Nanobody design against ribosomal protein S6

The target was ribosomal protein S6 from Pteridaceae: MPLYDCVLLLKPRVDRKVAVNVMIKLGRLIYAHKGVVTDVKSFGHIHLAYTIKKLSERFNEGHMMQMTFMAPPNLHKDLQYLNTENTLLRWILVKNKGDNWLYEQDMGDESVNSDA

The starting nanobody, numbered sequentially along its chain, was: DVQLQESGGGLVQAGGSLRLSCAASGSIRSLDILGWWRQAPGKEREFVARIILGALIKLADSVKGRFTISIDSAENTLALQMNRLKPEDTAVYYCFAYDGNEYWGQGTQVTVSS

Backbone model:
Amino acid sequence: MPLYDCVLLLKPRVDRKVAVNVMIKLGRLIYAHKGVVTDVKSFGHIHLAYTIKKLSERFNEGHMMQMTFMAPPNLHKDLQYLNTENTLLRWILVKNKGDNWLYEQDMGDESVNSDA
Amino acid sequence: DVQLQESGGGLVQAGGSLRLSCAASGSIRSLDILGWWRQAPGKEREFVARIILGALIKLADSVKGRFTISIDSAENTLALQMNRLKPEDTAVYYCFAYDGNEYWGQGTQVTVSS
Repeated sequence: MPLYDCVLLLKPRVDRKVAVNVMIKLGRLIYAHKGVVTDVKSFGHIHLAYTIKKLSERFNEGHMMQMTFMAPPNLHKDLQYLNTENTLLRWILVKNKGDNWLYEQDMGDESVNSDA
Repeated sequence: DVQLQESGGGLVQAGGSLRLSCAASGSIRSLDILGWWRQAPGKEREFVARIILGALIKLADSVKGRFTISIDSAENTLALQMNRLKPEDTAVYYCFAYDGNEYWGQGTQVTVSS
């Protein structure tokens, strides 16, 4: 059963309870497909390098979250509901191949970029 | 079917700076992950930097404090600012993008002389 990372970018002013419910709904879907959630991370509030437009609104910041899980490949079809979530600006699903560049984050160690 | 083209490589003295650019054939905003990899002669291709959803930045330990990755939305380019270059930074630098499929540029040579 493949390992995946799902990265979620939510609107900047989403209530904490709403953000938790988005993650719970995703977790329930994974378990319904006999999958297993192995990690959940929050990267907190972040600023984007570009503006994302959703409907008539423009966003240059958001809340970034990640869920790591094992699931069958056909789960991808049922993740399309994320495209209808009003609170979600963007999501990506990436197969976790164990490569350190894609699956490691600089969440608490971002001092390097500021030294330039 | 995203095509990536690197530019900005060249010869520079140690301690110098270079700025690499990567142009994408489609909107760079539609690419979920953007990054830079490099390959020195006789070595495996190694990670340099990436940015996820225009926000989450990671740099390789060997370039932290010296390199900066950025997106120029107006120019539709990914950039790599390389400062305090060392001879060990000599490599072919490849632009990378991901939208469900992986895309690679042809590479640009960076040579750092002593």

Nothing was tested at the bench; all structures and effects on binding were computed by a model.

1. The candidate with Ile52Trp and Leu53Trp, both in CDR2, was far inferior by the score to the parent sequence, here the starting nanobody. The binder's Leu53 had packed against the target's Val7, Met64, Arg90 and Ile92, while its neighbor Ile52 only grazed the target. Two bulky indole rings may have crowded this largely nonpolar patch, although the candidate could not be docked reliably.

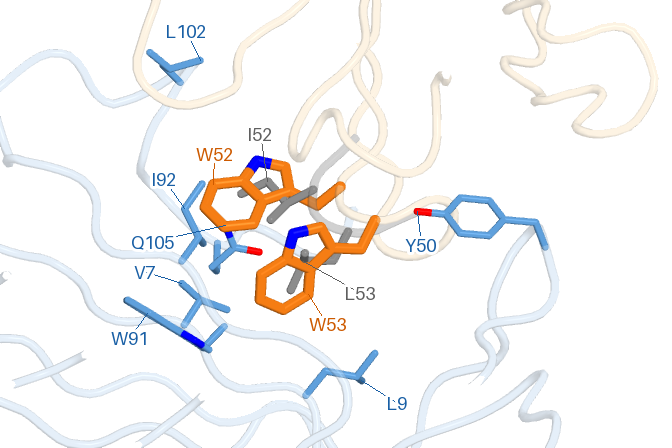
Leu53Trp and Ile52Trp near target Val7, Leu9, Trp91 and Ile92, with old side chains gray, new ones orange and target residues blue. The close-ups each come from a single predicted structure, whose polar contacts are dashed; the text counts only contacts that most of the models share.

2. With Asp32Met in CDR1 and Gly54Trp in CDR2, the nanobody was predicted to bind more weakly. Asp32 had rested on the target's Ile92, and Gly54 had formed a backbone-to-backbone hydrogen bond with the target's Ala49. Glycine allows close approaches and backbone angles that tryptophan does not, a possible explanation that the uncertain pose left unconfirmed.

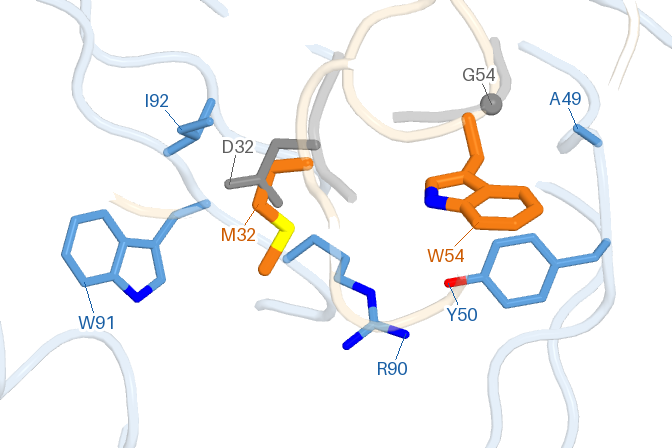
Gly54Trp and Asp32Met with target Ala49, Tyr50, Arg90 and Ile92.

3. Arg29Ser in CDR1, combined with Leu53Lys, gave a candidate inferior by the score. Arg29 had lain against the target's Tyr50 and made a backbone hydrogen bond to the target's Arg90. No dependable pose emerged, but lysine at 53 would have brought a positive charge among nonpolar side chains and close to Arg90, which was probably unfavorable.

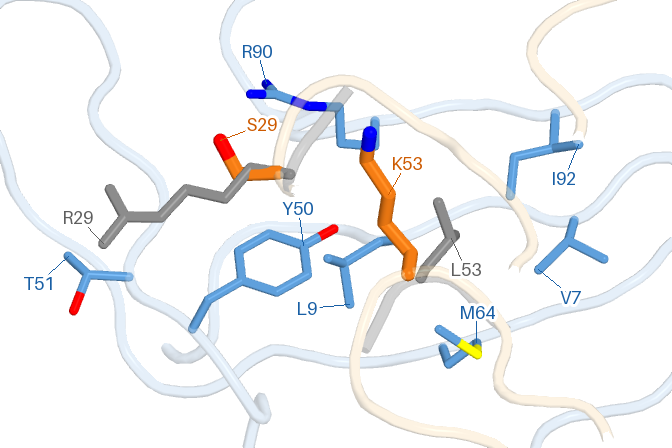
Leu53Lys and Arg29Ser with target Val7, Tyr50, Met64, Arg90 and Ile92.

4. Weaker binding was predicted for the CDR2 replacements Ile52Val and Leu56Trp. Leu56 had packed against the target's Phe43, Met64 and Gln105. Valine shortened a side chain that hardly touched the target, whereas tryptophan greatly enlarged one already in contact. Crowding at 56 was therefore plausible, though the candidate's placement was uncertain.

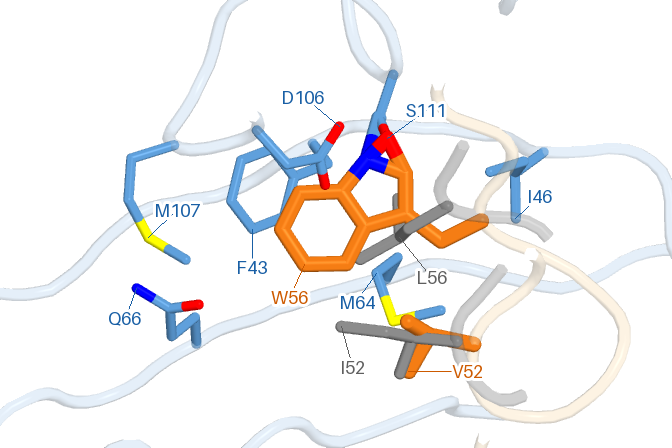
Leu56Trp and Ile52Val with target Phe43, Ile46 and Met64.

5. The CDR1 pair Arg29Lys and Ile33Val proved inferior by the score. Ile33 had contacted the target's Ile92 and Trp101, and valine, one carbon smaller, may have reached them less well. Lysine kept the charge at 29 but lacked the flat guanidinium group that can lie against a ring such as the target's Tyr50. Without a trustworthy pose, neither explanation could be checked.

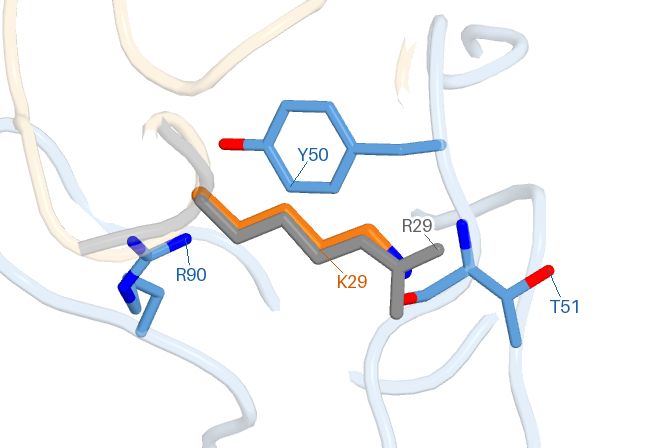
Arg29Lys, laid onto the earlier design's pose, with target Tyr50, Thr51 and Arg90.

6. Together, Asp32Ile in CDR1 and Asp99Arg in CDR3 were predicted to tighten binding. Ile32 kept the contact with the target's Ile92 and added Asn113, while Arg99 reached the target's Ala116 from a position that had lacked any steady contact. A hydrocarbon probably suited Ile92 better than a carboxylate had.

The pose also shifted. The binder's Leu31 gained a backbone hydrogen bond to target Tyr50 and Ile33 met target Met107, but Arg29 came near the like-charged target Arg58. Framework residues Trp37 and Phe47 left target Trp101, and Leu56 left target Met64. Both replacements entered the parent sequence, their separate contributions unknown.

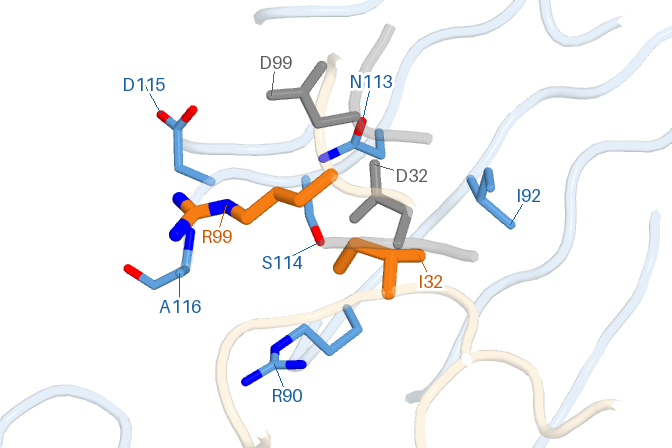
Asp32Ile and Asp99Arg with target Arg90, Ile92, Asn113 and Ala116.

7. A candidate carrying Ile28Met and Ile33Arg in CDR1 was predicted to bind much more weakly than the new parent sequence. Ile28 had only brushed the target's Tyr50, but Ile33 had packed against the target's Ile92 and Met107. A long, charged side chain probably suited those nonpolar partners poorly, although no reliable complex was obtained.

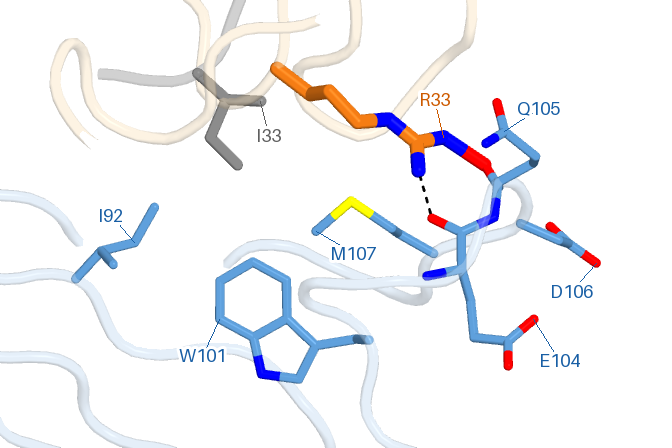
Ile33Arg with target Ile92, Trp101 and Met107.

8. Arg29Val with the CDR3 replacement Tyr98Leu was inferior by the score. Val29 retained the packing against target Tyr50 and the backbone bond to Arg90, and removed the like-charge pairing with target Arg58. Tyr98 had contacted the target's Ile92, Met107 and Asn113 and hydrogen-bonded to the backbone of Ser111, whereas Leu98 merely grazed Ile92. The binder's Ile33 and Glu102 also lost target Met107 and Arg99 lost Ala116, though Leu56 regained Met64. This suggested that the aromatic ring had helped hold the target's C-terminal loop.

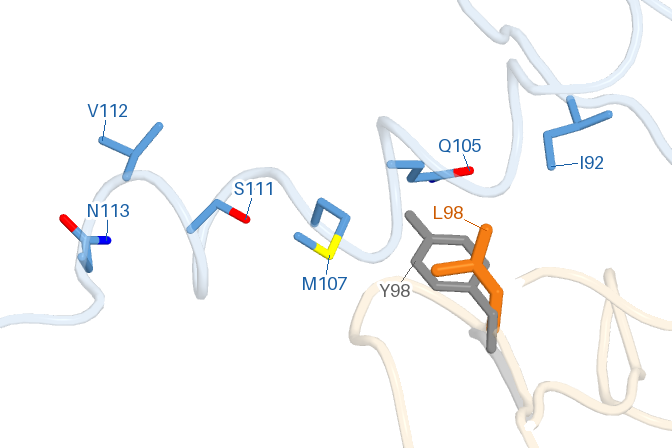
Tyr98Leu with target Ile92, Met107, Ser111 and Asn113.

9. Predicted binding fell sharply with Ile28Met and Leu53Val. In the parent sequence, Leu53 touched the target's Val7, Met64, Arg90, Trp91 and Ile92, and the shorter valine may have been unable to span them. The pose was uncertain, however, and Ile28Met had also been present in candidate 7, so it could not be dismissed despite that position's marginal contact.

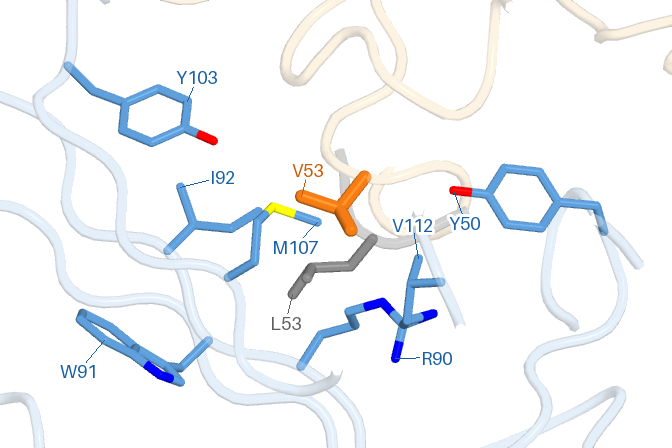
Leu53Val with target Arg90, Trp91 and Ile92.

10. The combination of Ile33Leu and Leu53Thr was inferior to the parent sequence by the score. In a shifted pose, Leu33 kept the target's Ile92 and exchanged Met107 for Val94, Trp101 and Leu102, but the small, polar Thr53 retained only the target's Arg90. The binder's Arg29 and Leu31 lost their backbone bonds to target Arg90 and Tyr50, respectively. Added packing by the binder's Ile32, Trp37 and Leu56 apparently did not make up for these losses.

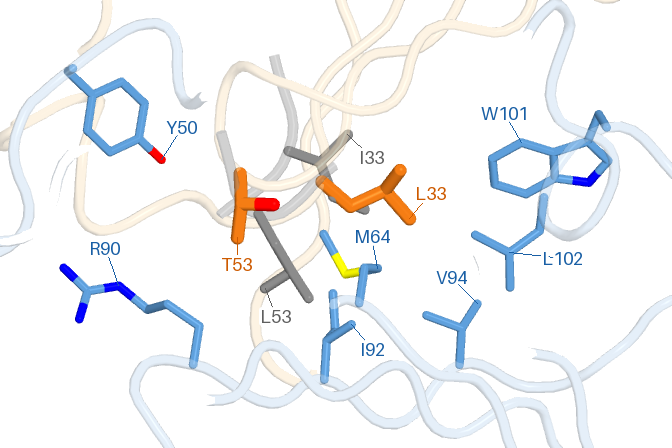
Leu53Thr and Ile33Leu with target Met64, Arg90, Ile92, Val94, Trp101 and Leu102.

11. For Leu31Met in CDR1 together with Leu56Met, the model predicted much tighter binding. Met31 kept the backbone hydrogen bond to the target's Tyr50 and added one to Arg90. Where Leu56 had touched only the target's Phe43, Met56 also reached Ile46 and Met64. The binder's Leu53 gained target Leu8 and Leu9, and Ala55 exchanged target Leu48 for Leu9. Methionine's flexible, unbranched chain may have let CDR2 settle more closely onto this hydrophobic surface, though neither replacement was tested alone. Both joined the parent sequence.

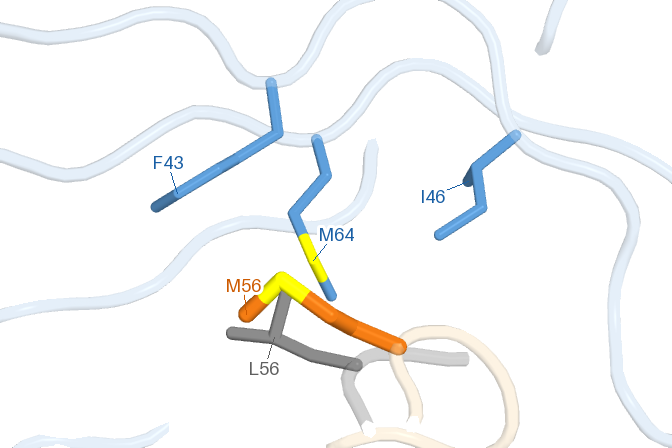
Leu56Met with target Phe43, Ile46 and Met64.

12. Ser30Tyr in CDR1 and Glu102Tyr in CDR3 produced a candidate far inferior by the score. Ser30 had scarcely contacted the target's Arg90. Glu102, although near the like-charged target Asp106, had packed against the target's Met107 and hydrogen-bonded to its backbone. Either new ring might have been too bulky, but the candidate had no credible pose to show which.

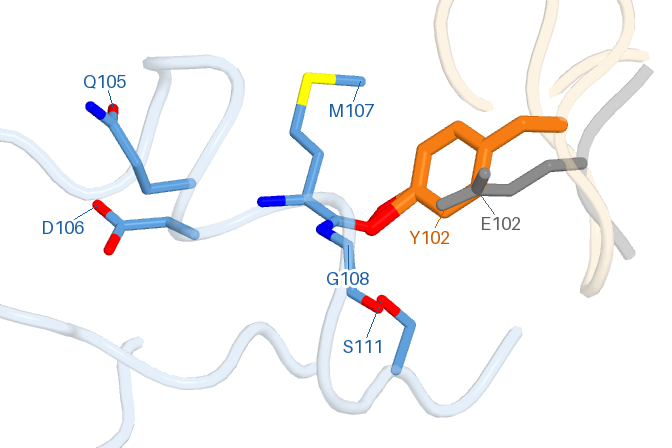
Glu102Tyr with target Asp106, Met107 and Gly108.

13. Arg29Thr, paired with Lys58Ile in CDR2, was superior by the score. Thr29 preserved the packing against target Tyr50 and the backbone bonds to Tyr50 and Arg90, giving up only a hydrogen bond to the backbone of target Thr51. The long arginine thus seemed dispensable. Lys58 had touched the target's Leu102, and Ile58 contacted both Leu102 and Tyr103, hydrophobic partners that probably suited an uncharged side chain. Both replacements were carried into the parent sequence.

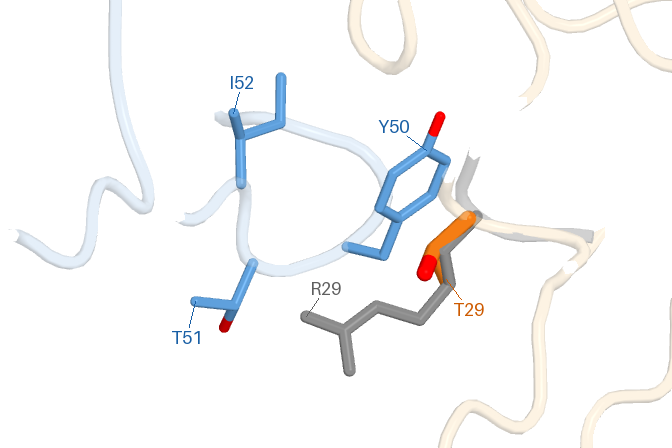
Arg29Thr with target Tyr50, Thr51 and Ile52.

14. With Ser30Gly and Glu102Gln, predicted binding was essentially unchanged. Gly30, like serine, only skimmed the target's Arg90. Gln102 lost the hydrogen bond to the backbone of target Met107 but packed against both Met107 and Asp106, while the binder's Tyr98 lost its packing against target Asn113. A negative charge at 102 appeared unnecessary. The parent sequence was retained.

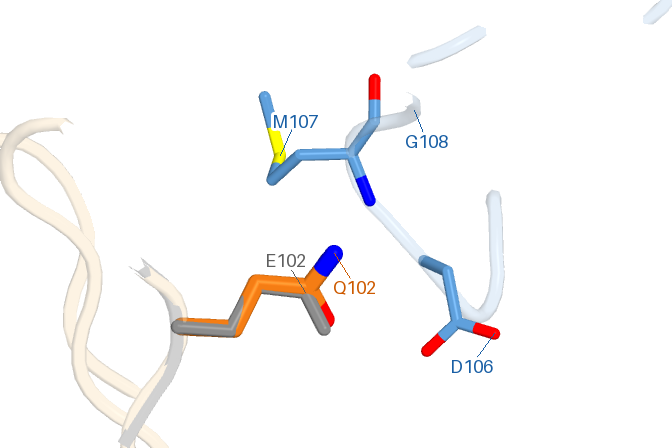
Glu102Gln with target Asp106, Met107 and Gly108.

15. The candidate bearing Ile32Val and Tyr98Phe was about level with the parent sequence by the score. Val32 kept the target's Asn113 but no longer reached Arg90 or Ile92. Phe98, lacking the hydroxyl, lost the hydrogen bonds to target Ser111 and Asn113, yet packed against Ile92, Met107 and Ser111. Set beside candidate 8, this suggested that the ring mattered more than its hydroxyl. Neither replacement was kept.

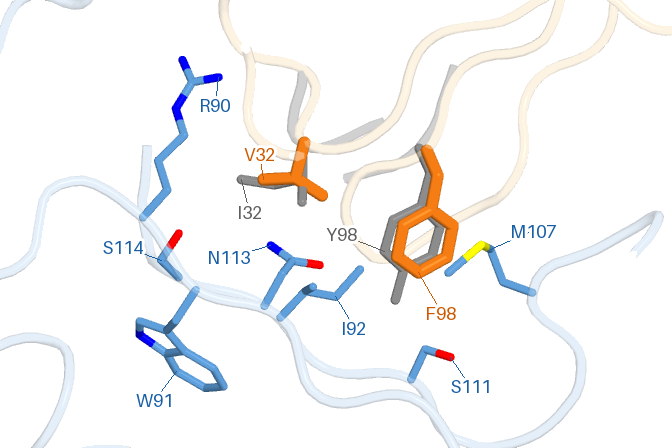
Tyr98Phe and Ile32Val with target Arg90, Ile92, Met107, Ser111 and Asn113.

16. Gly54Thr and Met56Pro, both in CDR2, were predicted to weaken binding greatly. Gly54 had supplied the backbone bond to the target's Ala49, and Met56 had packed against the target's Phe43 and Met64. Branched threonine and rigid proline both restrict the backbone and may have distorted the loop, although the resulting pose was too uncertain to interpret.

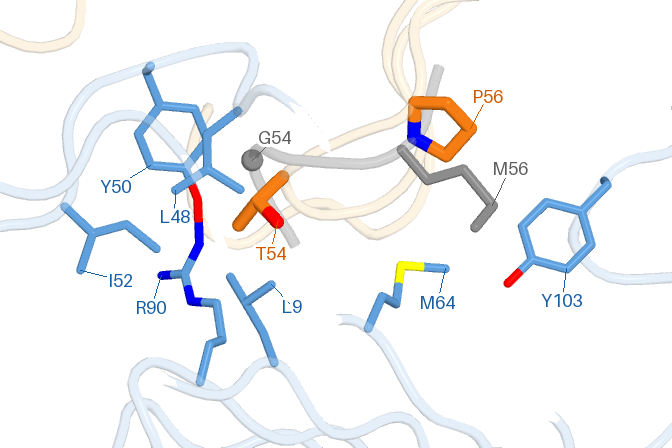
Gly54Thr and Met56Pro with target Leu9, Leu48, Tyr50 and Met64.

17. Thr29Pro with Ile58Lys, which restored the original lysine, was far inferior by the score. Pro29 kept the contacts with the target's Tyr50 and Arg90, and Lys58 kept target Tyr103 while losing Leu102. These modest changes did not explain so large a drop. Because the earlier parent sequence had tolerated Lys58, strain from proline in CDR1 was a possible contributor.

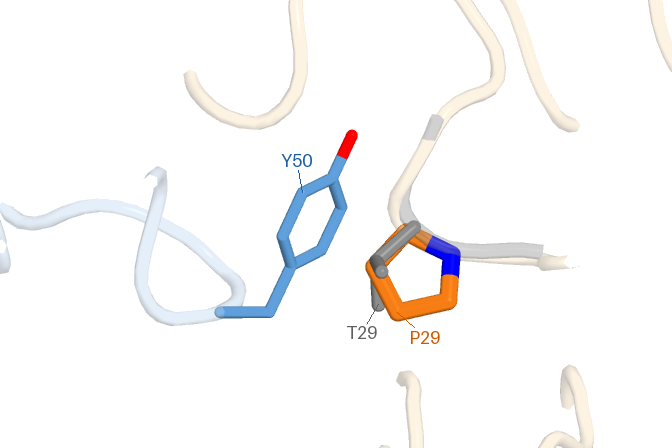
Thr29Pro with target Tyr50.

The best design overall was candidate 13, which carried Arg29Thr, Leu31Met, Asp32Ile, Leu56Met, Lys58Ile and Asp99Arg. It had a confidently modelled interface and was predicted to bind much more tightly than the starting nanobody.

Its sequence was: DVQLQESGGGLVQAGGSLRLSCAASGSITSMIILGWWRQAPGKEREFVARIILGAMIILADSVKGRFTISIDSAENTLALQMNRLKPEDTAVYYCFAYRGNEYWGQGTQVTVSS

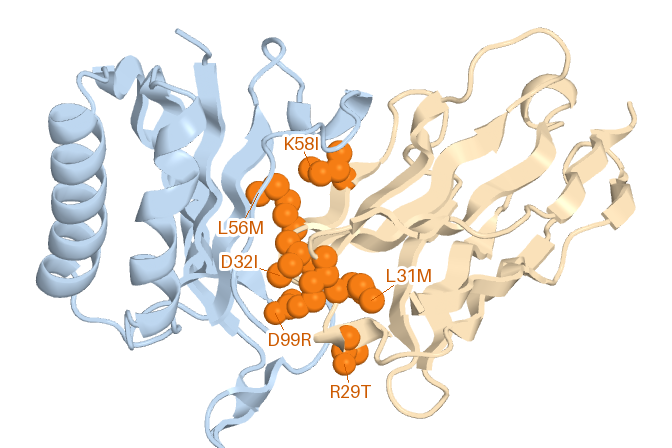
The whole final complex, with the target pale blue, the binder pale orange and side chains that differ from the start as orange spheres.

The predictions favored a hydrophobic CDR2 centered on Leu53, which lay against the target's Val7, Leu8, Leu9, Met64, Arg90, Trp91 and Ile92. Around it they favored glycine at 54 for the backbone bond to target Ala49, flexible methionine at 56 against target Phe43 and Met64, and isoleucine at 58 against target Leu102 and Tyr103.

In CDR1, the preferred arrangement had Thr29 and Met31 making backbone bonds to target Tyr50 and Arg90, with branched nonpolar residues at 32 and 33 near target Ile92. In CDR3, it had an aromatic ring at 98 against target Ile92 and Met107, Arg99 bonding to the backbone of target Ser114 and Asp115, and glutamate or glutamine at 102 beside target Met107.

The predictions argued against exchanging the binder's Leu53 for anything larger, smaller or charged, replacing Gly54 or Ile33, placing tryptophan or proline at 56 or proline at 29, removing the ring at 98, or adding rings at 30 and 102. Because every replacement was made as one of a pair, these preferences remained inferences, strongest where several candidates agreed, as at position 53.